# Designing an antibody Fv against a Lon N-terminal domain-containing protein

The target is a Lon N-terminal domain-containing protein from Sphingomonadales.

Target sequence: MRLSIFPLPGALLFPGLHLPLHIFEPRYQAMISDAMARDRRIGMIQPSDDEDGLYAVGCIGRIVEVEAMEDGRYNLVLEGVSLFRILRELEVTTLFRQVEAELIALPSPDDLSLGRRAALEAESRRFADAAGYAVDWDAVARLDDESLVNGVAQIAPFDAAAKQGLLEAEGIEARAELLIQLMRFFGRHDGEERVTLQ

Starting binder, numbered sequentially along each chain: VH: QVQLLESGAVLARPGTSVKISCKASGFSLTLYQMHWVKQRPGQGLEWIGGNYLELGIKMYDPKFQGRVTITADTSTSTVFMELSSLRSEDTAVYYCARQQGYMLLYWGQGTLVTVSS VL: DIQMTQSPSSLSASVGDRVTITCKASQDIDDILSWYQQKPEKAPKSLIYYSDMRADGVPSRFSGSGSGTDYTLTISSLQPEDFATYYCLQQVSPPLTFGGGTKVEIK

Backbone model:
């Protein structure tokens, strides 16, 4: 499928989650205007360390809320729809990049094992406590497994490479396992860890 | 049109609790971080806490931890802040605000809480 | 906690003056700083975010600058409606912290 892409360092979108964005660059203003006239979908993709390079896997975001500014800027919210893999980058005349992509078909997610779910909640609690944050754990307990896994993956203050690894994990069980390992590694160190409500 | 409408002024006795409402319209409450900000008479702005309903996340300034509770009712699109064990220094205007990116873009009109002995 | 030190705490100025207000953070806040204007008995109004981006509808006489720990709000030609109190806010790390405010008064 043809997909307009937004290469944004450090901002990753996971399926079922939401990502608020501010769009100020003219090329991406054009991309959002184009998407609004079509299917309201853009591909979020992480730039690689190579010049103009891209990671192979990203997430399709659907624009679910938008506030247009008088000067052409946008405030918007993306909802993660599905993962995609870049097959090739297209030669285009638009200000924004476009790719040929294929959807990554995930099997219907099985629930996490009760043990894995409990471990993820326990590690997330310890991680949040170490940062000094209160969390509504009753509300967290009501999240389905996929929402919990992808939510923690999206908001935890891991570096872009770690988040890219989480995005590329095959299924929510594998993603949860990697999350637990990352939280044990980072949560056991009293280093500078940023936790934002953004 | 995005609007945040707070509940009316409150006169309270020390040691009691107050619960302030912030009714949101023009946006989906679960999609945005919501914040509460305190301002004592003639003083500056002070962040109390916030929440992100999609993931059940709440954050409180340590100075208010244990006395403040932020809750919501998505069916009425309303966020609440409850402050317990009221003291004279809790006399203030309390604002709710919706975050957009890295700013508090939309603000409620403020709720005056007066704590008198 | 990140402390925000705002200066001056007050200043007197005339219409047409250039006004400069500073905020210093106790640590690097990665340009995640916003500025607010507040008039008496009114809610704050957003002016600037990401250190230097104007909110929608904010006049071009308002500008922000800075990086790291040092940030500045500038009003290039003060207008009668600009007499107010101004606050900075960091949002890089909870708890979110405001500067102490700068009251801009008529000379």

All structures and outcomes here come from computational predictions of the interface, and none is measured.

## 1. Heavy L31R

Is heavy L31R a predicted gain or loss for binding, in your view?

Seemingly a large predicted loss. Heavy L31, in CDR-H1, rests against target H18 and E65, both on strands. With arginine there, no reliable pose emerges. A positive charge near E65 might look attractive, but the site may prefer a less polar surface to a long, charged chain. The starting design stays.

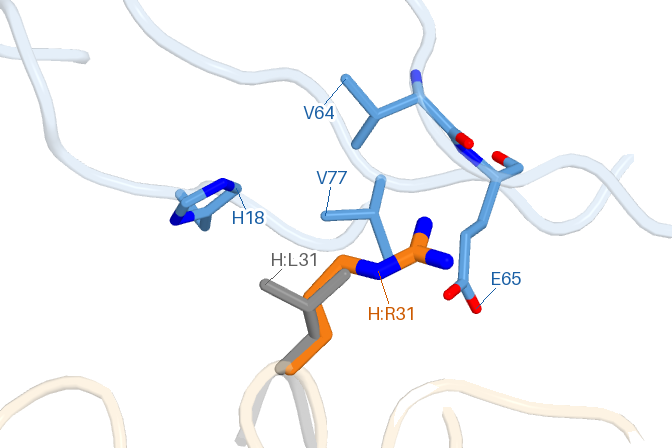
Heavy L31R, overlaid on the earlier pose, is shown near target H18, V64, E65 and V77, with the old side chain gray, the new one orange and the target's residues blue. The close-ups each come from a single predicted structure, whose polar contacts are dashed; the text counts only contacts that most of the models share.

## 2. Heavy Q33I with light P94K

May I ask whether heavy Q33I with light P94K is expected to bind worse than the best design so far?

Yes, far worse in the prediction. Heavy Q33 lies against target L197 and Q198 and hydrogen-bonds to the Q198 backbone, while light P94, in CDR-L3, touches target Y133. The variant cannot be placed with confidence. Isoleucine lacks the amide for that bond, and lysine replaces a rigid ring with a flexible, charged chain. Either could be responsible, and neither is kept.

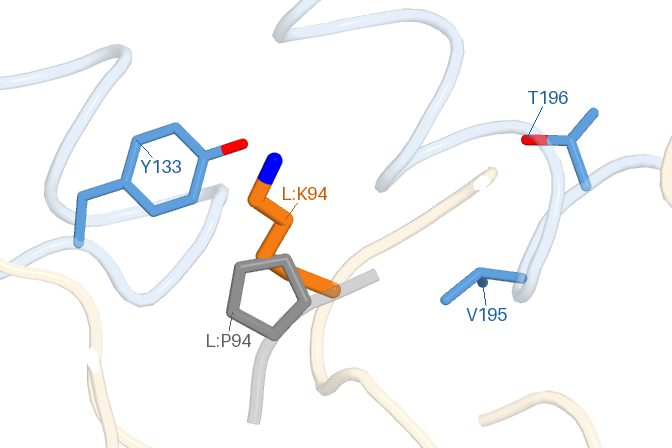
Light P94K is shown with target Y133, V195 and T196.

## 3. Heavy Y32Q

Should heavy Y32Q be considered a downgrade from the best design so far?

Yes, a steep predicted downgrade. Heavy Y32 hydrogen-bonds to target E65 and lies against E65 and V77. The glutamine variant has no dependable pose and is dropped. Glutamine can also donate hydrogen bonds, so the tyrosine's reach and broad aromatic face probably matter here.

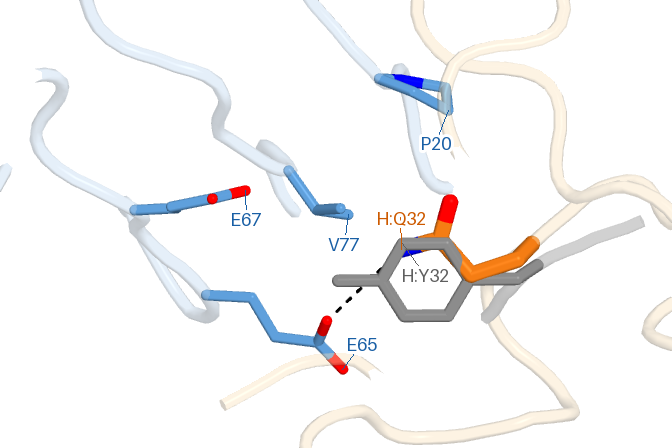
Heavy Y32Q is shown with target P20, E65, E67 and V77.

## 4. Heavy L31I/Y106R

Would you call heavy L31I/Y106R a gain or a loss?

Seemingly a major loss in predicted binding. Before the change, heavy L31 contacts target H18 and E65, and heavy Y106, in CDR-H3, both touches and hydrogen-bonds to target E67. Afterward the pose is too uncertain to read. Isoleucine branches closer to the backbone than leucine, and arginine gives up an aromatic ring, but their effects cannot be separated. Both are discarded.

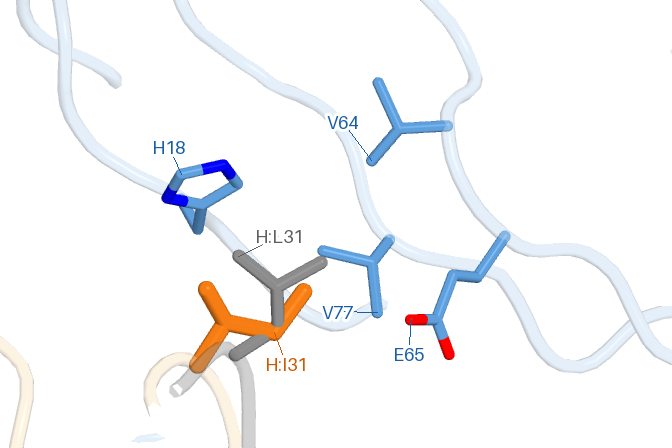
Heavy L31I is shown with target H18, V64, E65 and V77.

## 5. Heavy Y52W

Is heavy Y52W expected to bind worse than the best design so far?

Yes, it is predicted to bind much worse. Heavy Y52, in CDR-H2, only grazes target H18, yet tryptophan leaves the complex without a trustworthy pose. So faint a contact does not explain the result, though the larger ring might disturb the binder's own loop. Tyrosine stays.

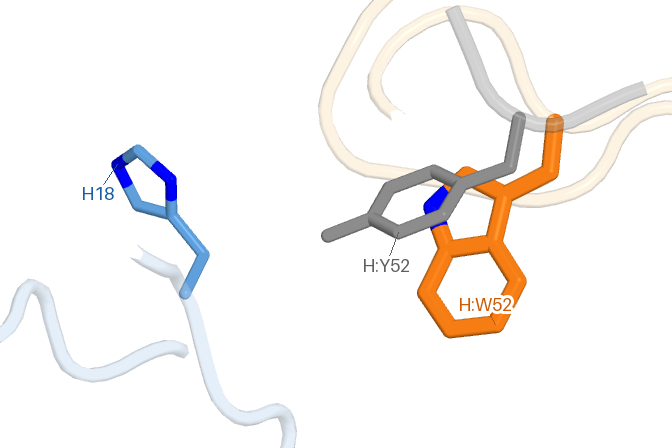
Heavy Y52W is shown with target H18.

## 6. Heavy L105G

Does heavy L105G count as a downgrade?

No, it is essentially a lateral move in the prediction. Heavy L105, in CDR-H3, brushes target E67 and N75, and glycine makes no consistent contact. This leucine apparently adds little to the interface, but removing it brings no benefit, so the starting design remains the best so far.

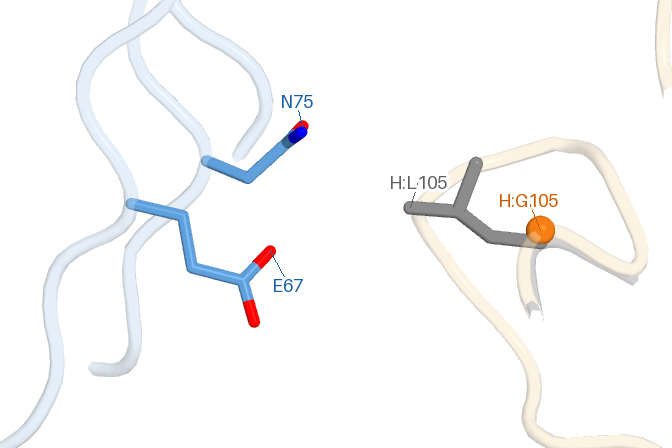
Heavy L105G is shown with target E67 and N75.

## 7. Heavy L31Y

In your view, is heavy L31Y a gain or a loss?

Seemingly a gain in predicted binding. Heavy Y31 keeps leucine's contacts with target H18 and E65 and extends to V64 and V77. A broad, uncharged ring plausibly covers this strand surface better than leucine, without the charge that arginine brings.

Elsewhere, heavy E54 gains a hydrogen bond to the target H18 backbone, heavy Q33 stops resting on target Q198, and light D56 comes near the like-charged target D71. Heavy L31Y is carried forward.

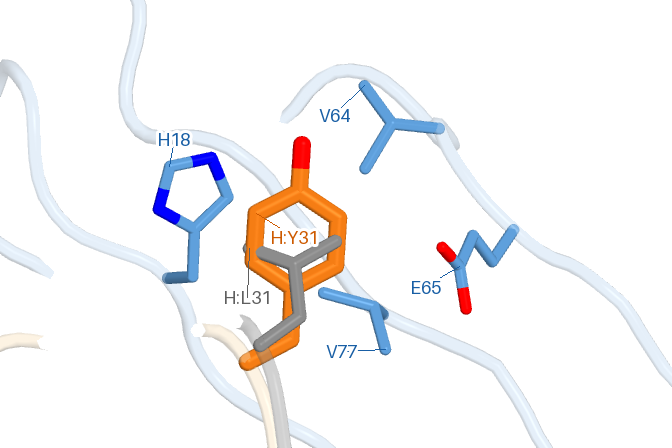
Heavy L31Y is shown with target H18, V64, E65 and V77.

## 8. Heavy G101I

Should we expect heavy G101I to bind worse than the best design so far?

Yes, the prediction is worse. Heavy G101, in CDR-H3, has no persistent target contact, and isoleucine only skims target Q198. Meanwhile, hydrogen bonds disappear between heavy E54 and the target H18 backbone, light Y49 and target R73, and light D56 and the target E70 backbone. These scattered losses suggest that the bulky, branched residue shifts the fit. Glycine is retained.

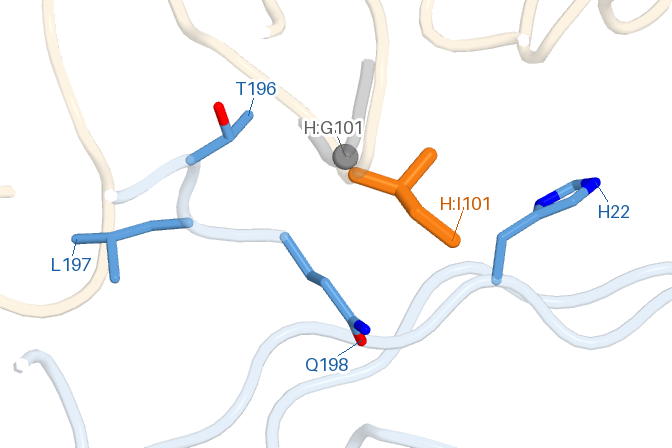
Heavy G101I is shown with target H22, T196, L197 and Q198.

## 9. Heavy L55F

Is heavy L55F a downgrade from the best design so far?

No, it is a large predicted upgrade. Heavy L55, in CDR-H2, sits against G151 and I155 on a target helix. Phenylalanine keeps those contacts and adds Q154. Because G151 has no side chain, it likely leaves room for a flat ring to settle against the helix. Heavy Y52 also comes to rest on target I155, while heavy Y31 loses touch with target V64. Heavy L55F joins L31Y in the best design so far.

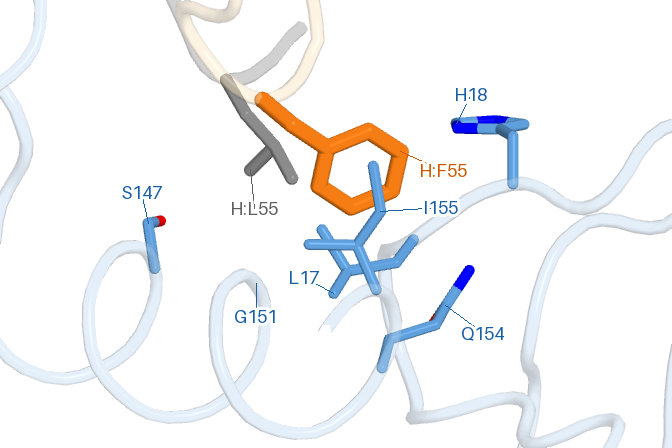
Heavy L55F is shown with target L17, H18, S147, G151, Q154 and I155.

## 10. Light Q27Y

Would you judge light Q27Y a gain or a loss?

Seemingly neither; the prediction is a wash. At this CDR-L1 position, neither glutamine nor tyrosine holds a lasting contact, so the ring presumably has nothing to cover. Light D56 loses its hydrogen bond to the target E70 backbone, with little apparent cost. The substitution is not kept.

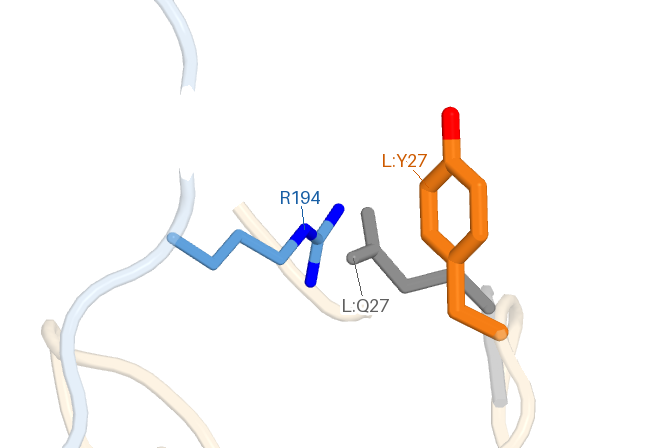
Light Q27Y is shown with target R194.

## 11. Heavy I57M

Is heavy I57M likely to be modelled as a weaker binder than the best design so far?

No, its predicted binding is about the same. Heavy I57, in CDR-H2, now only brushes target Y133 and A134. Methionine lies more firmly against Y133 and reaches I155. Both side chains are sizeable and hydrophobic, which may be enough here, since the added contact brings no clear advantage. Isoleucine stays.

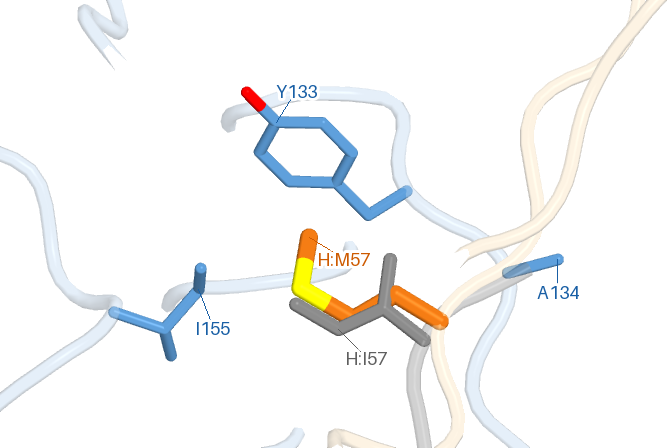
Heavy I57M is shown with target Y133, A134 and I155.

## 12. Heavy I57A

Should heavy I57A be regarded as a downgrade?

Yes, a severe predicted downgrade. Where isoleucine brushes target Y133 and A134, alanine makes only glancing contact with those residues, V135 and I155. Heavy Y31 loses a hydrogen bond it has by now formed with target H18, heavy F55 leaves target Q154, and light D56 loses its bond to the target E70 backbone. New contacts of heavy Y31 with target V64 and heavy M59 with target V195 do not compensate.

Since methionine is tolerated, hydrophobic bulk at this position probably supports the surrounding fit. Alanine is not adopted.

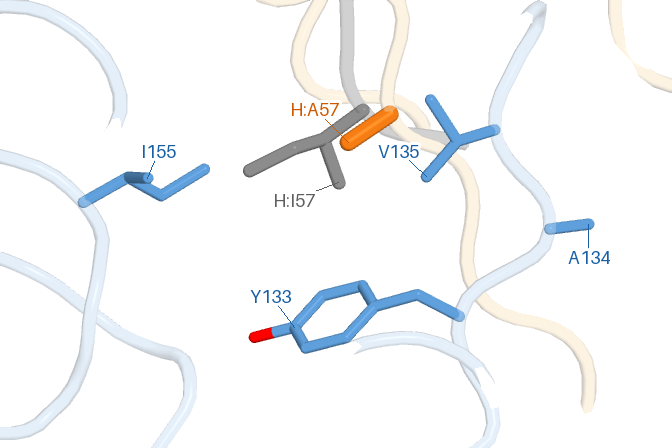
Heavy I57A is shown with target Y133, A134, V135 and I155.

## 13. Heavy R98M

Do you see heavy R98M as a gain or a loss?

Seemingly a large loss in modelled binding. Heavy R98, in CDR-H3, forms a salt bridge with target E67, whereas neutral methionine makes no stable contact. Heavy Y106 also stops resting on E67, and light D56 loses its bond to the target E70 backbone. Heavy F55 gains contact with target L17 and light D56 a salt bridge with target R73, but these fall short. The charge pair at E67 appears to be an anchor, and arginine stays.

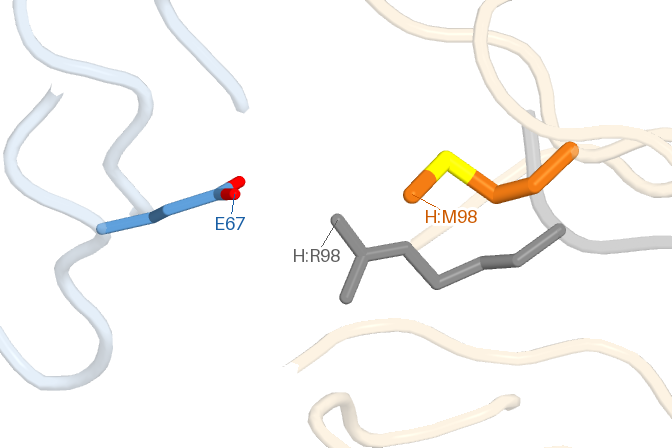
Heavy R98M is shown with target E67.

## 14. Heavy G56L with light P94N

Is heavy G56L with light P94N expected to bind worse than the best design so far?

No, it is predicted to bind better. Heavy L56 preserves glycine's backbone-to-backbone hydrogen bond with target D136 and adds hydrophobic contact with helix residues A139 and V140. Light P94, by now only grazing target V195, gives way to an asparagine whose backbone bonds to that of target R194. Unlike proline, asparagine has a backbone NH to offer, although lysine does too and its paired design fares poorly. Light Y50 also gains a hydrogen bond to target Q198.

Either substitution could drive the improvement, and both are carried forward.

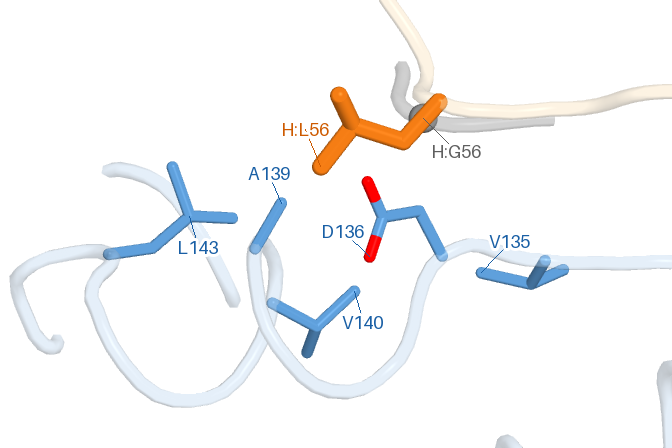
Heavy G56L is shown with target V135, D136, A139, V140 and L143.

## The best design overall

Heavy L31Y/L55F/G56L with light P94N gives a confidently modelled interface and is predicted to bind far better than the starting design.

Final sequence: VH: QVQLLESGAVLARPGTSVKISCKASGFSLTYYQMHWVKQRPGQGLEWIGGNYLEFLIKMYDPKFQGRVTITADTSTSTVFMELSSLRSEDTAVYYCARQQGYMLLYWGQGTLVTVSS VL: DIQMTQSPSSLSASVGDRVTITCKASQDIDDILSWYQQKPEKAPKSLIYYSDMRADGVPSRFSGSGSGTDYTLTISSLQPEDFATYYCLQQVSNPLTFGGGTKVEIK

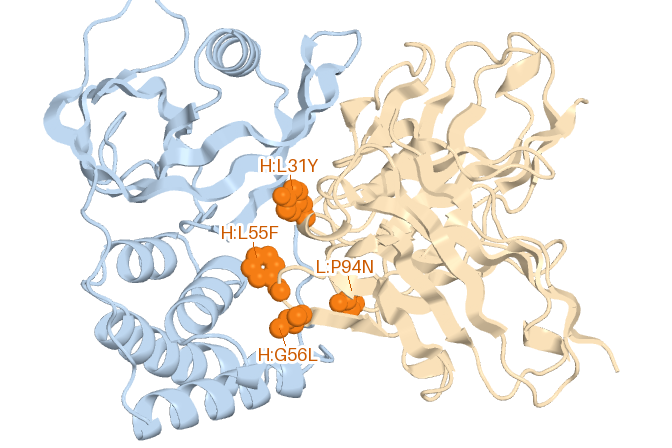
The whole final complex is shown with the target pale blue, the binder pale orange and the side chains that differ from the start as orange spheres.

## What this target wants

On the target's strands, the predictions favor tyrosines at heavy 31 and 32 covering H18, E65 and V77, and arginine at heavy 98 pairing with E67. On its helices, they favor phenylalanine at heavy 55 against G151, Q154 and I155, supported by isoleucine or methionine at heavy 57. Leucine at heavy 56, against A139 and V140, and asparagine at light 94, with its backbone bond to R194, are favored as a pair.

The predictions disfavor arginine at heavy 31, glutamine at heavy 32, tryptophan at heavy 52, alanine at heavy 57, loss of the charge at heavy 98 and isoleucine at heavy 101. Added bulk seems to help where it meets an available target surface and leaves the neighboring contacts largely intact.